Side-chain choices in a minibinder for a Coccomyxa rhodanese domain

The target is a rhodanese domain-containing protein from Coccomyxa, and the sequence used here may represent just one of its domains. The binding site is a patch of loops bordered by helices. The binder is a 72-residue minibinder with three helices.

Target sequence: MPIGFIEGKELAALLRGPEKASTCVLDVRDADFAGGHIPGVLNIWSDEFAGDDSVDSIIKQHAFTQYKMIVVTCFMSQQRGPSCARRVDSRLEMLNDPGRPAVKVLYGGMRKFKQDYAGQPDLLEDC

Starting binder: QEYIDIEDLLTPEEQEEFDEYMDMFDENYKEYGEYDEEYYERLKRRLERLFERLARRYGDRERILEAYRRLW

In silico complex, binder last:
Amino acid sequence: MPIGFIEGKELAALLRGPEKASTCVLDVRDADFAGGHIPGVLNIWSDEFAGDDSVDSIIKQHAFTQYKMIVVTCFMSQQRGPSCARRVDSRLEMLNDPGRPAVKVLYGGMRKFKQDYAGQPDLLEDC
Amino acid sequence: QEYIDIEDLLTPEEQEEFDEYMDMFDENYKEYGEYDEEYYERLKRRLERLFERLARRYGDRERILEAYRRLW
Repeated sequence: MPIGFIEGKELAALLRGPEKASTCVLDVRDADFAGGHIPGVLNIWSDEFAGDDSVDSIIKQHAFTQYKMIVVTCFMSQQRGPSCARRVDSRLEMLNDPGRPAVKVLYGGMRKFKQDYAGQPDLLEDC
Repeated sequence: QEYIDIEDLLTPEEQEEFDEYMDMFDENYKEYGEYDEEYYERLKRRLERLFERLARRYGDRERILEAYRRLW
């Protein structure tokens, strides 16, 4: 099954509601992360998702299996985000855990999210 | 290493052009990850032409190419 998207509005609702603690936002940007990000986000550069062993280590180190949803983003969500999301989802599937998190990509990326939520510090933190 | 916000490089008219391309990329890459690859490549070429204009204007091709790569 291909990786699904989540709209920024839906993510904002998750982050402002009871599902916040069970939602992991994974931002795979590098230097462009400094241009503004979601507070509390996990930033791991997309380069780190190239190998299966590295992805497995990330999943374990950050306890990805404990979340209900992992939302992956980059700037446009056209290349880095979808690629990293597919690799994470594939490795989670290999664990064969019936309660594994849903893996989604932020539709429109941080570009659209920043535009939509400028000036709202609970959703967008300037660095 | 130093981040450059692409919007700092665009004229107001180019900002409208850029936003239109971004909307078109979003619309093309819809739910379930399906997209029209030929249309995607045409959009990519249009965006590349915009960045070529920036490179000519600012004369720092390396920085402009880096800003382009960080879009994706």

The site centres on the target's stretch from Phe75 to Arg80, which offers the hydrophobic Phe75 and Met76, the polar Gln78 and Gln79, and backbone groups free to form hydrogen bonds. The target also presents a partly acidic patch from Asp30 to Gly35, along with Phe5, Tyr107 and Arg111.

All complexes described here are computer models, and every binding outcome is predicted from them rather than measured. Each variant is compared with its parent, the best design up to that point.

1. Does changing the binder's aspartate 23 to glutamate, glutamate 27 to lysine and leucine 71 to tyrosine do anything to binding at all? Prediction: Yes, it weakens it greatly. In the parent, Asp23 in the first helix forms a salt bridge with target Arg111, and Glu27 only grazes target Tyr107. Leu71, in the third helix, rests against target Phe75 and Met76 and shares a backbone hydrogen bond with Met76. The variant cannot be placed reliably on the target, so its contacts are unknown. A bulkier tyrosine might crowd the site, but no single mutation can be blamed. The starting design remains the parent.

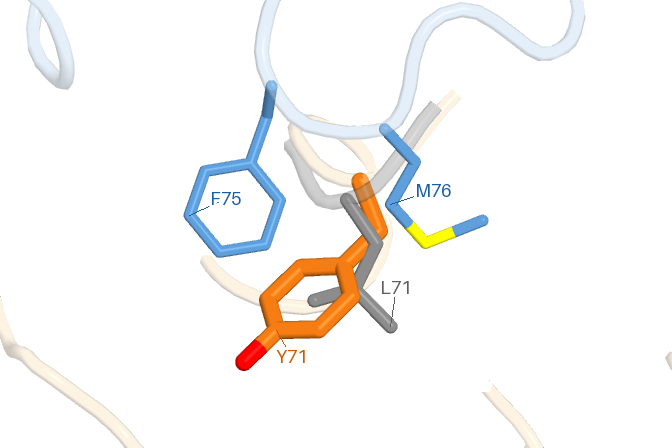
Leucine 71 to tyrosine beside target Phe75 and Met76, with the old side chain in gray, the new one in orange and target residues in blue. Here and below, any dashes link polar atoms that lie close in one sampled model; a bond that most other predictions lack is treated as absent in the text.

2. Would aspartate 26 to asparagine, tyrosine 29 to arginine and lysine 30 to arginine make the binder better? Prediction: Probably, yes. Asn26, in the first helix, keeps the aspartate's contact and backbone hydrogen bond with target Tyr107 but gives up its salt bridge to Arg111. In the following loop, Arg29 still touches target Phe5 and Gln78, leaves Pro82, and adds hydrogen bonds to the side chain and backbone of Gln78. Position 30 has no lasting contact before or after. Elsewhere, binder Glu7 pairs with target Arg111, and binder Glu31 bonds backbone to backbone with target Phe5. These new polar contacts plausibly explain the gain, though the mutations cannot be credited separately. All three carry forward.

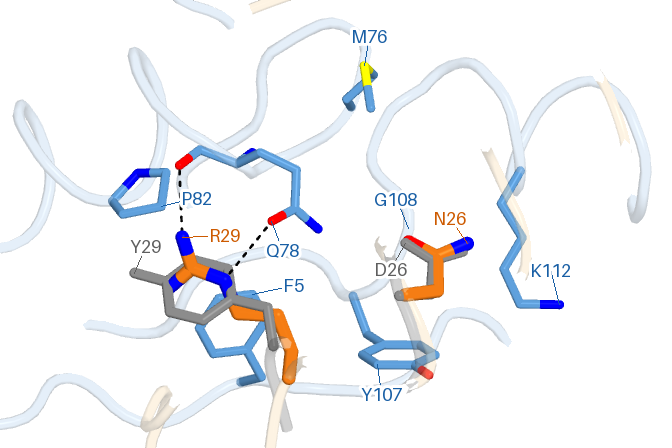
Tyrosine 29 to arginine and aspartate 26 to asparagine, with target Phe5, Gln78, Pro82 and Tyr107.

3. What happens to binding in the asparagine 26 to tryptophan variant? Prediction: It likely falls sharply. Trp26 retains the asparagine's interactions with target Tyr107 and reaches further, to Gly108, Arg111 and Lys112. However, binder Phe25 loses its hold on target Gln78, and binder Glu31 loses its bond to target Phe5. The large ring seems to win its own contacts by displacing its neighbours. Asn26 stays.

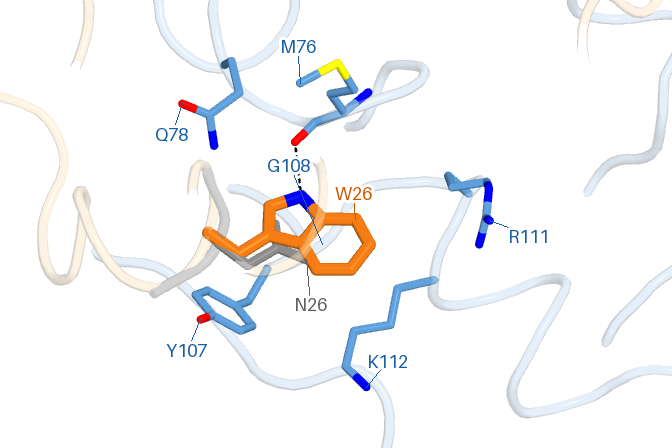
Asparagine 26 to tryptophan, with target Tyr107, Gly108, Arg111 and Lys112.

4. Does glutamate 7 to leucine affect binding at all? Prediction: Yes, it weakens it considerably. This loop residue trades a salt bridge with target Arg111 for nonpolar contact with Phe75 and Arg111. Binder Met22 also leaves that arginine, and the backbone hydrogen bonds from binder Phe25 to target Gln78 and from binder Glu31 to target Phe5 disappear. New polar contacts, such as binder Asp19 with target Gln115, apparently do not compensate. The target's arginine seems better served by an opposite charge here, and Glu7 stays.

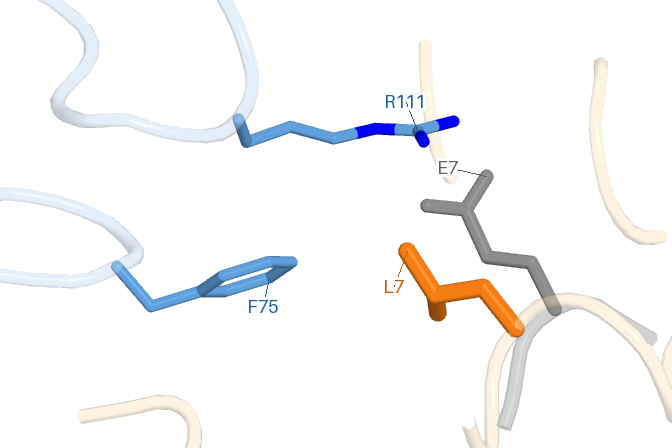
Glutamate 7 to leucine, with target Phe75 and Arg111.

5. Would lysine 44 to phenylalanine improve the binder? Prediction: Probably not; it looks much worse. Lys44, in the second helix, only brushes target Gln79, and Phe44 makes no persistent contact. Elsewhere, binder Arg29 comes close to the similarly charged target Arg86, binder Glu31 loses its bond to target Phe5, and binder Arg30 gains contacts with target Glu7 and Tyr107. Any harm appears indirect, perhaps through a change in how the binder's helices sit. The parent is kept.

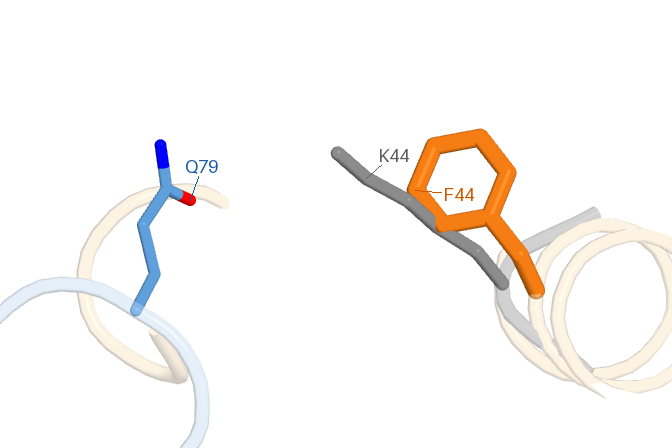
Lysine 44 to phenylalanine, with target Gln79.

6. What happens to binding on changing phenylalanine 25 to methionine? Prediction: It likely goes down. Phe25, in the first helix, lies against target Met76 and Gln78. Methionine preserves the contact and backbone hydrogen bond with Gln78 but loses Met76, and the bond between binder Glu31 and target Phe5 also goes. A broad, rigid ring probably covers this loop better than a slim, flexible chain. Phe25 stays.

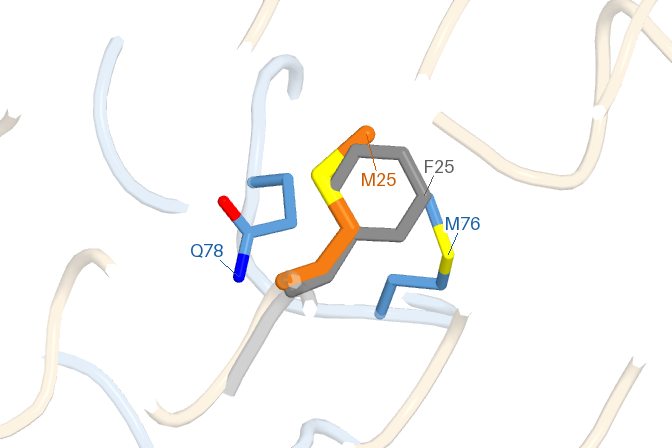
Phenylalanine 25 to methionine, with target Met76 and Gln78.

7. Do arginine 70 to histidine and leucine 71 to glutamine do anything to binding? Prediction: Yes, they weaken it. At the end of the third helix, His70 replaces the arginine's salt bridge to target Asp30 with a hydrogen bond and loses contact with Asp32, keeping the backbone bond to Arg80. Gln71 still meets target Phe75 but neither touches nor bonds to Met76. Binder Arg29 also drops a hydrogen bond to target Gln78. A polar amide may suit the hydrophobic patch poorly, but either mutation could be responsible. Neither is kept.

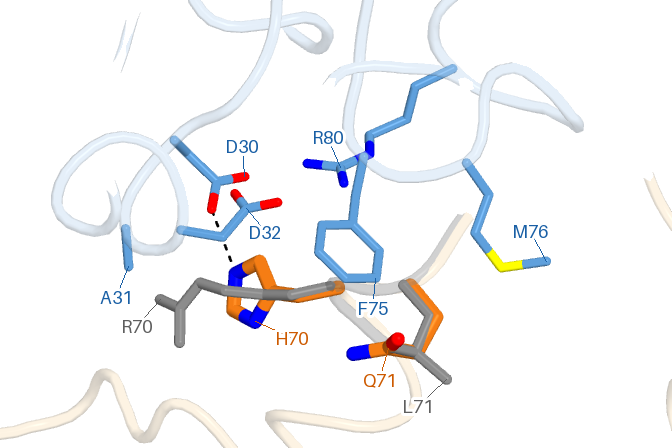
Arginine 70 to histidine and leucine 71 to glutamine, with target Asp30, Asp32, Phe75, Met76 and Arg80.

8. Would tyrosine 32 to serine and arginine 70 to tryptophan make a better binder? Prediction: Probably, yes. Trp70 exchanges the salt bridge to target Asp30 for a hydrogen bond, as histidine does, but it keeps contact with Asp32 and extends over Ala31. The backbone bond to target Arg80 remains. An indole offers both a hydrogen-bond donor and a wide flat face, which may suit this patch better than charge does. Loop position 32 merely skims the target's N-terminus in either form, although a contribution from serine cannot be excluded. Binder Tyr3 gains contact with target Ala34, while binder Arg29 sits less snugly against target Gln78. Both mutations enter the parent.

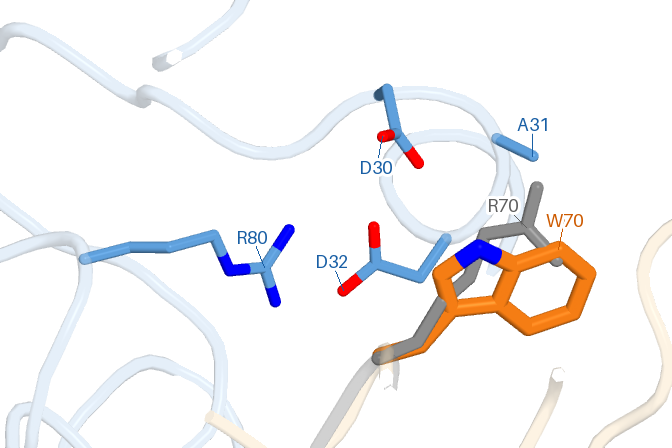
Arginine 70 to tryptophan, with target Asp30, Ala31, Asp32 and Arg80.

9. What happens to binding with tyrosine 3 to arginine and glutamate 27 to tyrosine? Prediction: It likely goes down. Tyr3, in the binder's opening loop, covers target Ala31, Asp32, Ala34 and Gly35, whereas Arg3 touches only Asp32. Position 27 remains at the fringe of target Tyr107, and binder Trp70 loses its hydrogen bond to target Asp30. Losing a ring that lies over small residues is the likelier cause, though it is not tested alone. The parent is unchanged.

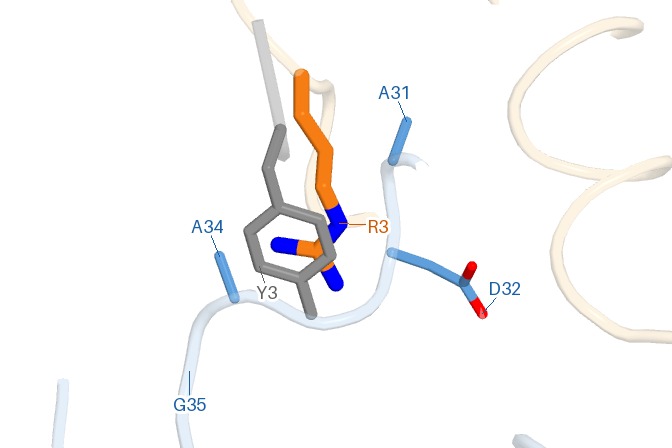
Tyrosine 3 to arginine, with target Ala31, Asp32, Ala34 and Gly35.

10. Does lysine 44 to phenylalanine do anything to binding now that the parent has Ser32 and Trp70? Prediction: Yes, it weakens it greatly. Both side chains make only glancing contact with target Gln79. Binder Arg30 gains contact and a hydrogen bond with target Tyr107, and binder Tyr3 slips off target Gly35. These small shifts do not account for so large a loss. Lys44 stays.

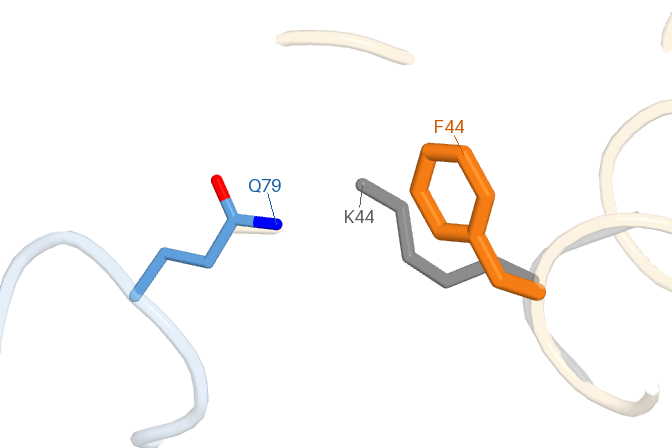
Lysine 44 to phenylalanine, shown with target Gln79.

11. Would phenylalanine 25 to tyrosine and glutamate 27 to arginine make the binder better? Prediction: Probably not; it looks far worse. The parent's Phe25 sits against target Met76 and Gln78, while its Glu27 hardly reaches target Tyr107. No trustworthy bound arrangement emerges for the variant. The added hydroxyl might be hard to bury, or the charge reversal might be harmful, since variant 1 also puts a positive residue at 27. Neither explanation is isolated, and both mutations are dropped.

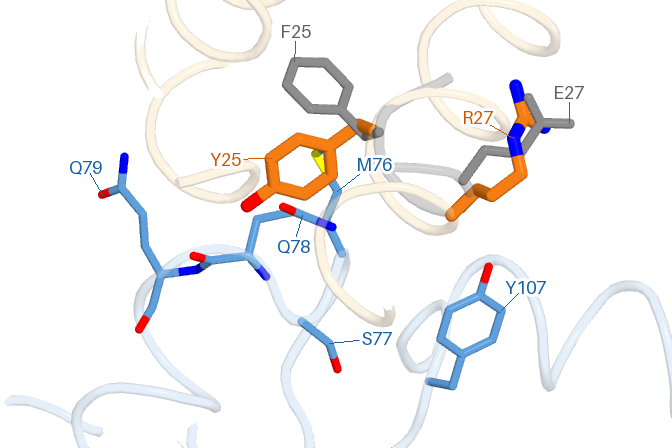
Phenylalanine 25 to tyrosine and glutamate 27 to arginine, overlaid on the parent's pose, with target Met76, Gln78 and Tyr107.

12. What happens to binding in the arginine 61 to aspartate variant? Prediction: It likely goes up. Position 61, in the third helix, stays clear of the target with either side chain. The only interface change is that binder Tyr40 lets go of target Gln78 and Gln79, so the contacts do not explain the gain. An effect on the binder's own charge balance or fold is possible. Asp61 carries forward.

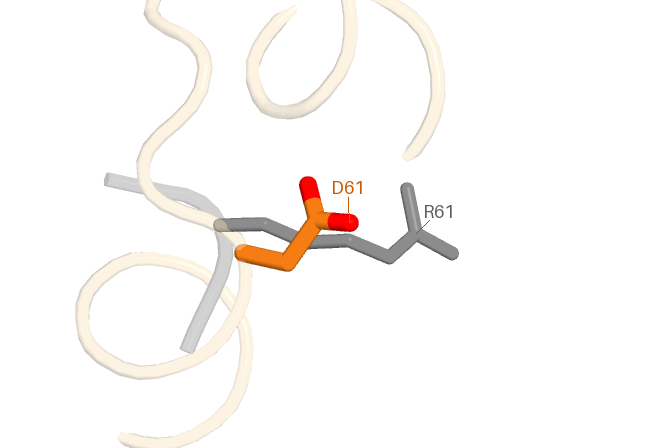
Arginine 61 to aspartate, with no target residue near enough to show.

13. With Asp61 in the parent, does lysine 44 to phenylalanine change binding at all? Prediction: Yes, it weakens it severely. The faint contact with target Gln79 vanishes, and nothing else changes at the interface. The same result in three parents suggests that position 44 matters to the binder's own structure, although the contacts cannot show how. Lys44 is retained.

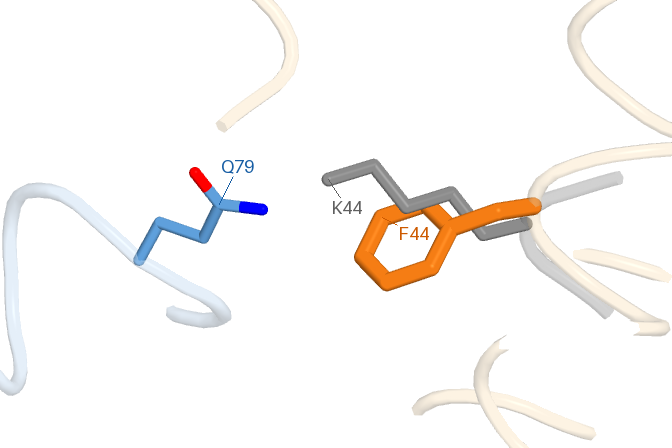
Lysine 44 to phenylalanine, alongside target Gln79.

14. Would methionine 22 to alanine, glutamate 34 to aspartate and lysine 44 to phenylalanine improve the binder? Prediction: Probably not; it looks much worse. Met22, in the first helix, spans target Met76 and Arg111, which alanine can scarcely reach. Positions 34 and 44 lose marginal contacts with target Pro2 and Gln79, respectively. Binder Phe25 leaves target Met76, and binder Phe25 and Asn26 lose their backbone hydrogen bonds to the target, while gains include a salt bridge from binder Asp5 to target Lys114. Shortening Met22 may loosen the helix's grip, but Phe44 alone already produces a large predicted loss. None of the three is kept.

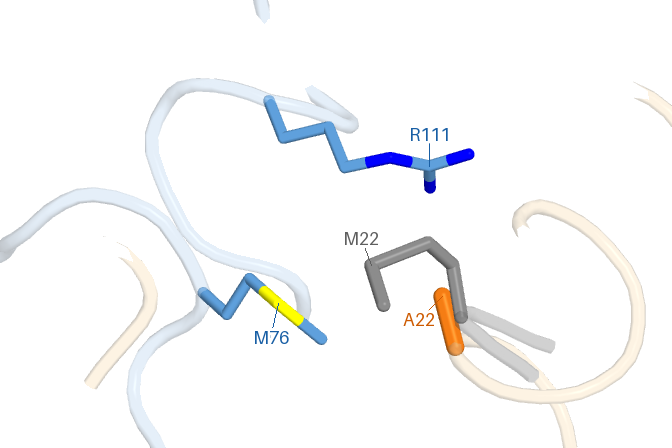
Methionine 22 to alanine, with target Met76 and Arg111.

15. What happens to binding with glutamate 34 to aspartate and tryptophan 72 to leucine? Prediction: It likely drops steeply. Trp72, the binder's C-terminal residue, nestles against target Met76, Gln78 and Gln79. Leucine loses the side-chain contact with Gln79, although it keeps the backbone bonds to Gln79 and Arg80 and adds another to Gln78. Binder Trp70 also loses its hydrogen bond to target Asp30. Loop position 34 only skims target Pro2 either way, so position 72 is the more plausible cause. The parent stands.

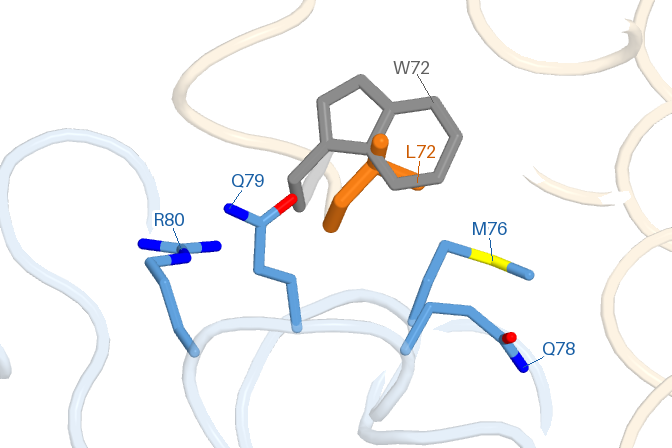
Tryptophan 72 to leucine, with target Met76, Gln78, Gln79 and Arg80.

16. Does tryptophan 72 to leucine do anything to binding by itself? Prediction: Yes, it weakens it greatly. Leu72 again fails to cover target Gln79, and its backbone bonds shift from Gln79 and Arg80 to Gln78 and Gln79. Binder Trp70 again loses its bond to target Asp30, while binder Tyr40 regains its bond to target Gln79. This mutation is thus sufficient for a large predicted loss, probably because the indole both fills the site and positions the chain's end. Trp72 stays.

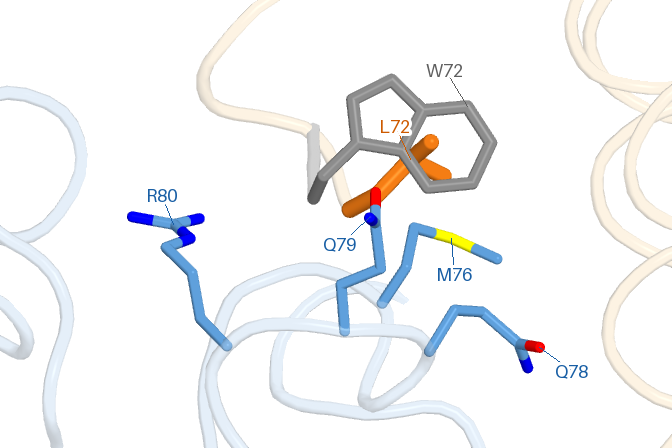
Tryptophan 72 to leucine, among target Met76, Gln78, Gln79 and Arg80.

17. Would arginine 29 to valine make the binder better? Prediction: Probably not; it looks worse. Valine keeps contact with target Phe5 and adds Tyr107, but it cannot donate the hydrogen bonds that arginine makes to the side chain and backbone of Gln78. A restored bond from binder Tyr40 to target Gln79 apparently does not make up the difference. The position seems to favor a long side chain with a polar tip, and Arg29 stays.

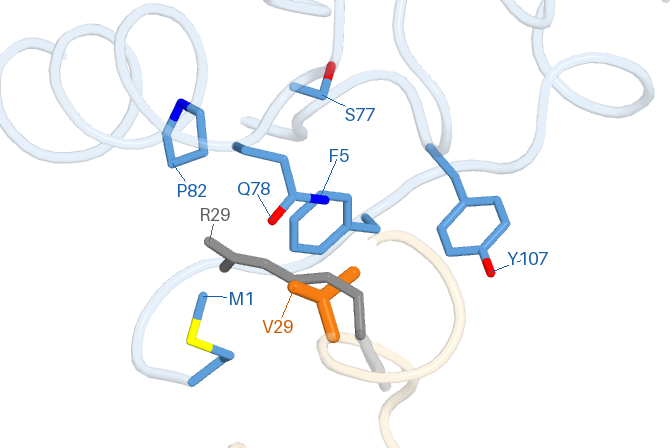
Arginine 29 to valine, with target Phe5, Gln78, Pro82 and Tyr107.

The best design overall is variant 12, which is predicted to bind far better than the start and has a confidently modelled interface. It carries aspartate 26 to asparagine, tyrosine 29 to arginine, lysine 30 to arginine, tyrosine 32 to serine, arginine 61 to aspartate and arginine 70 to tryptophan.

Final binder: QEYIDIEDLLTPEEQEEFDEYMDMFNENRRESGEYDEEYYERLKRRLERLFERLARRYGDDERILEAYRWLW

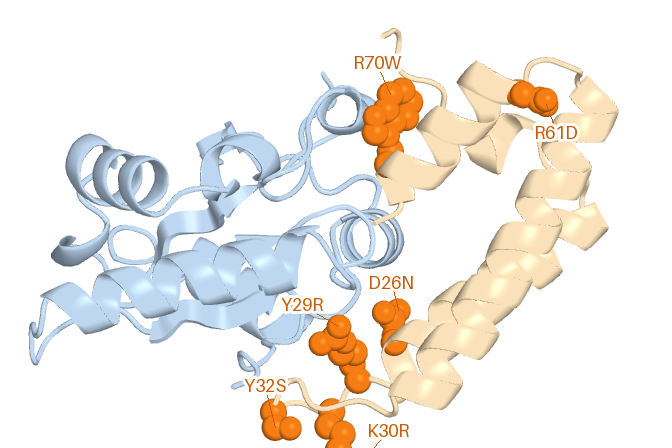
The whole final complex, with the target in pale blue, the binder in pale orange and side chains that differ from the start as orange spheres.

The predictions favor a binder that surrounds the target's Phe75 to Arg80 stretch with large hydrophobic side chains while hydrogen bonding to its backbone. Binder Phe25 and Trp72 have the clearest support, with Met22 and Leu71 joining them around target Met76. On the target's Asp30 to Gly35 patch, the favored designs use broad aromatics, binder Tyr3 and Trp70, though both are tested only alongside other mutations. Polar residues complete the interface: an acid at binder position 7 for target Arg111, a compact residue at 26 beside target Tyr107, and a long hydrogen-bond donor at 29 for target Gln78. Away from the main contacts, the binder fares better with Lys44 and Asp61.

The predictions argue against replacing the rings at binder positions 25 and 72 with smaller side chains, putting a bulky ring at 26, making 7 or 29 hydrophobic, and placing phenylalanine at 44. Tyrosine at 25 or 71, glutamine at 71 and a positive charge at 27 are suspect, but only on the evidence of combined mutations.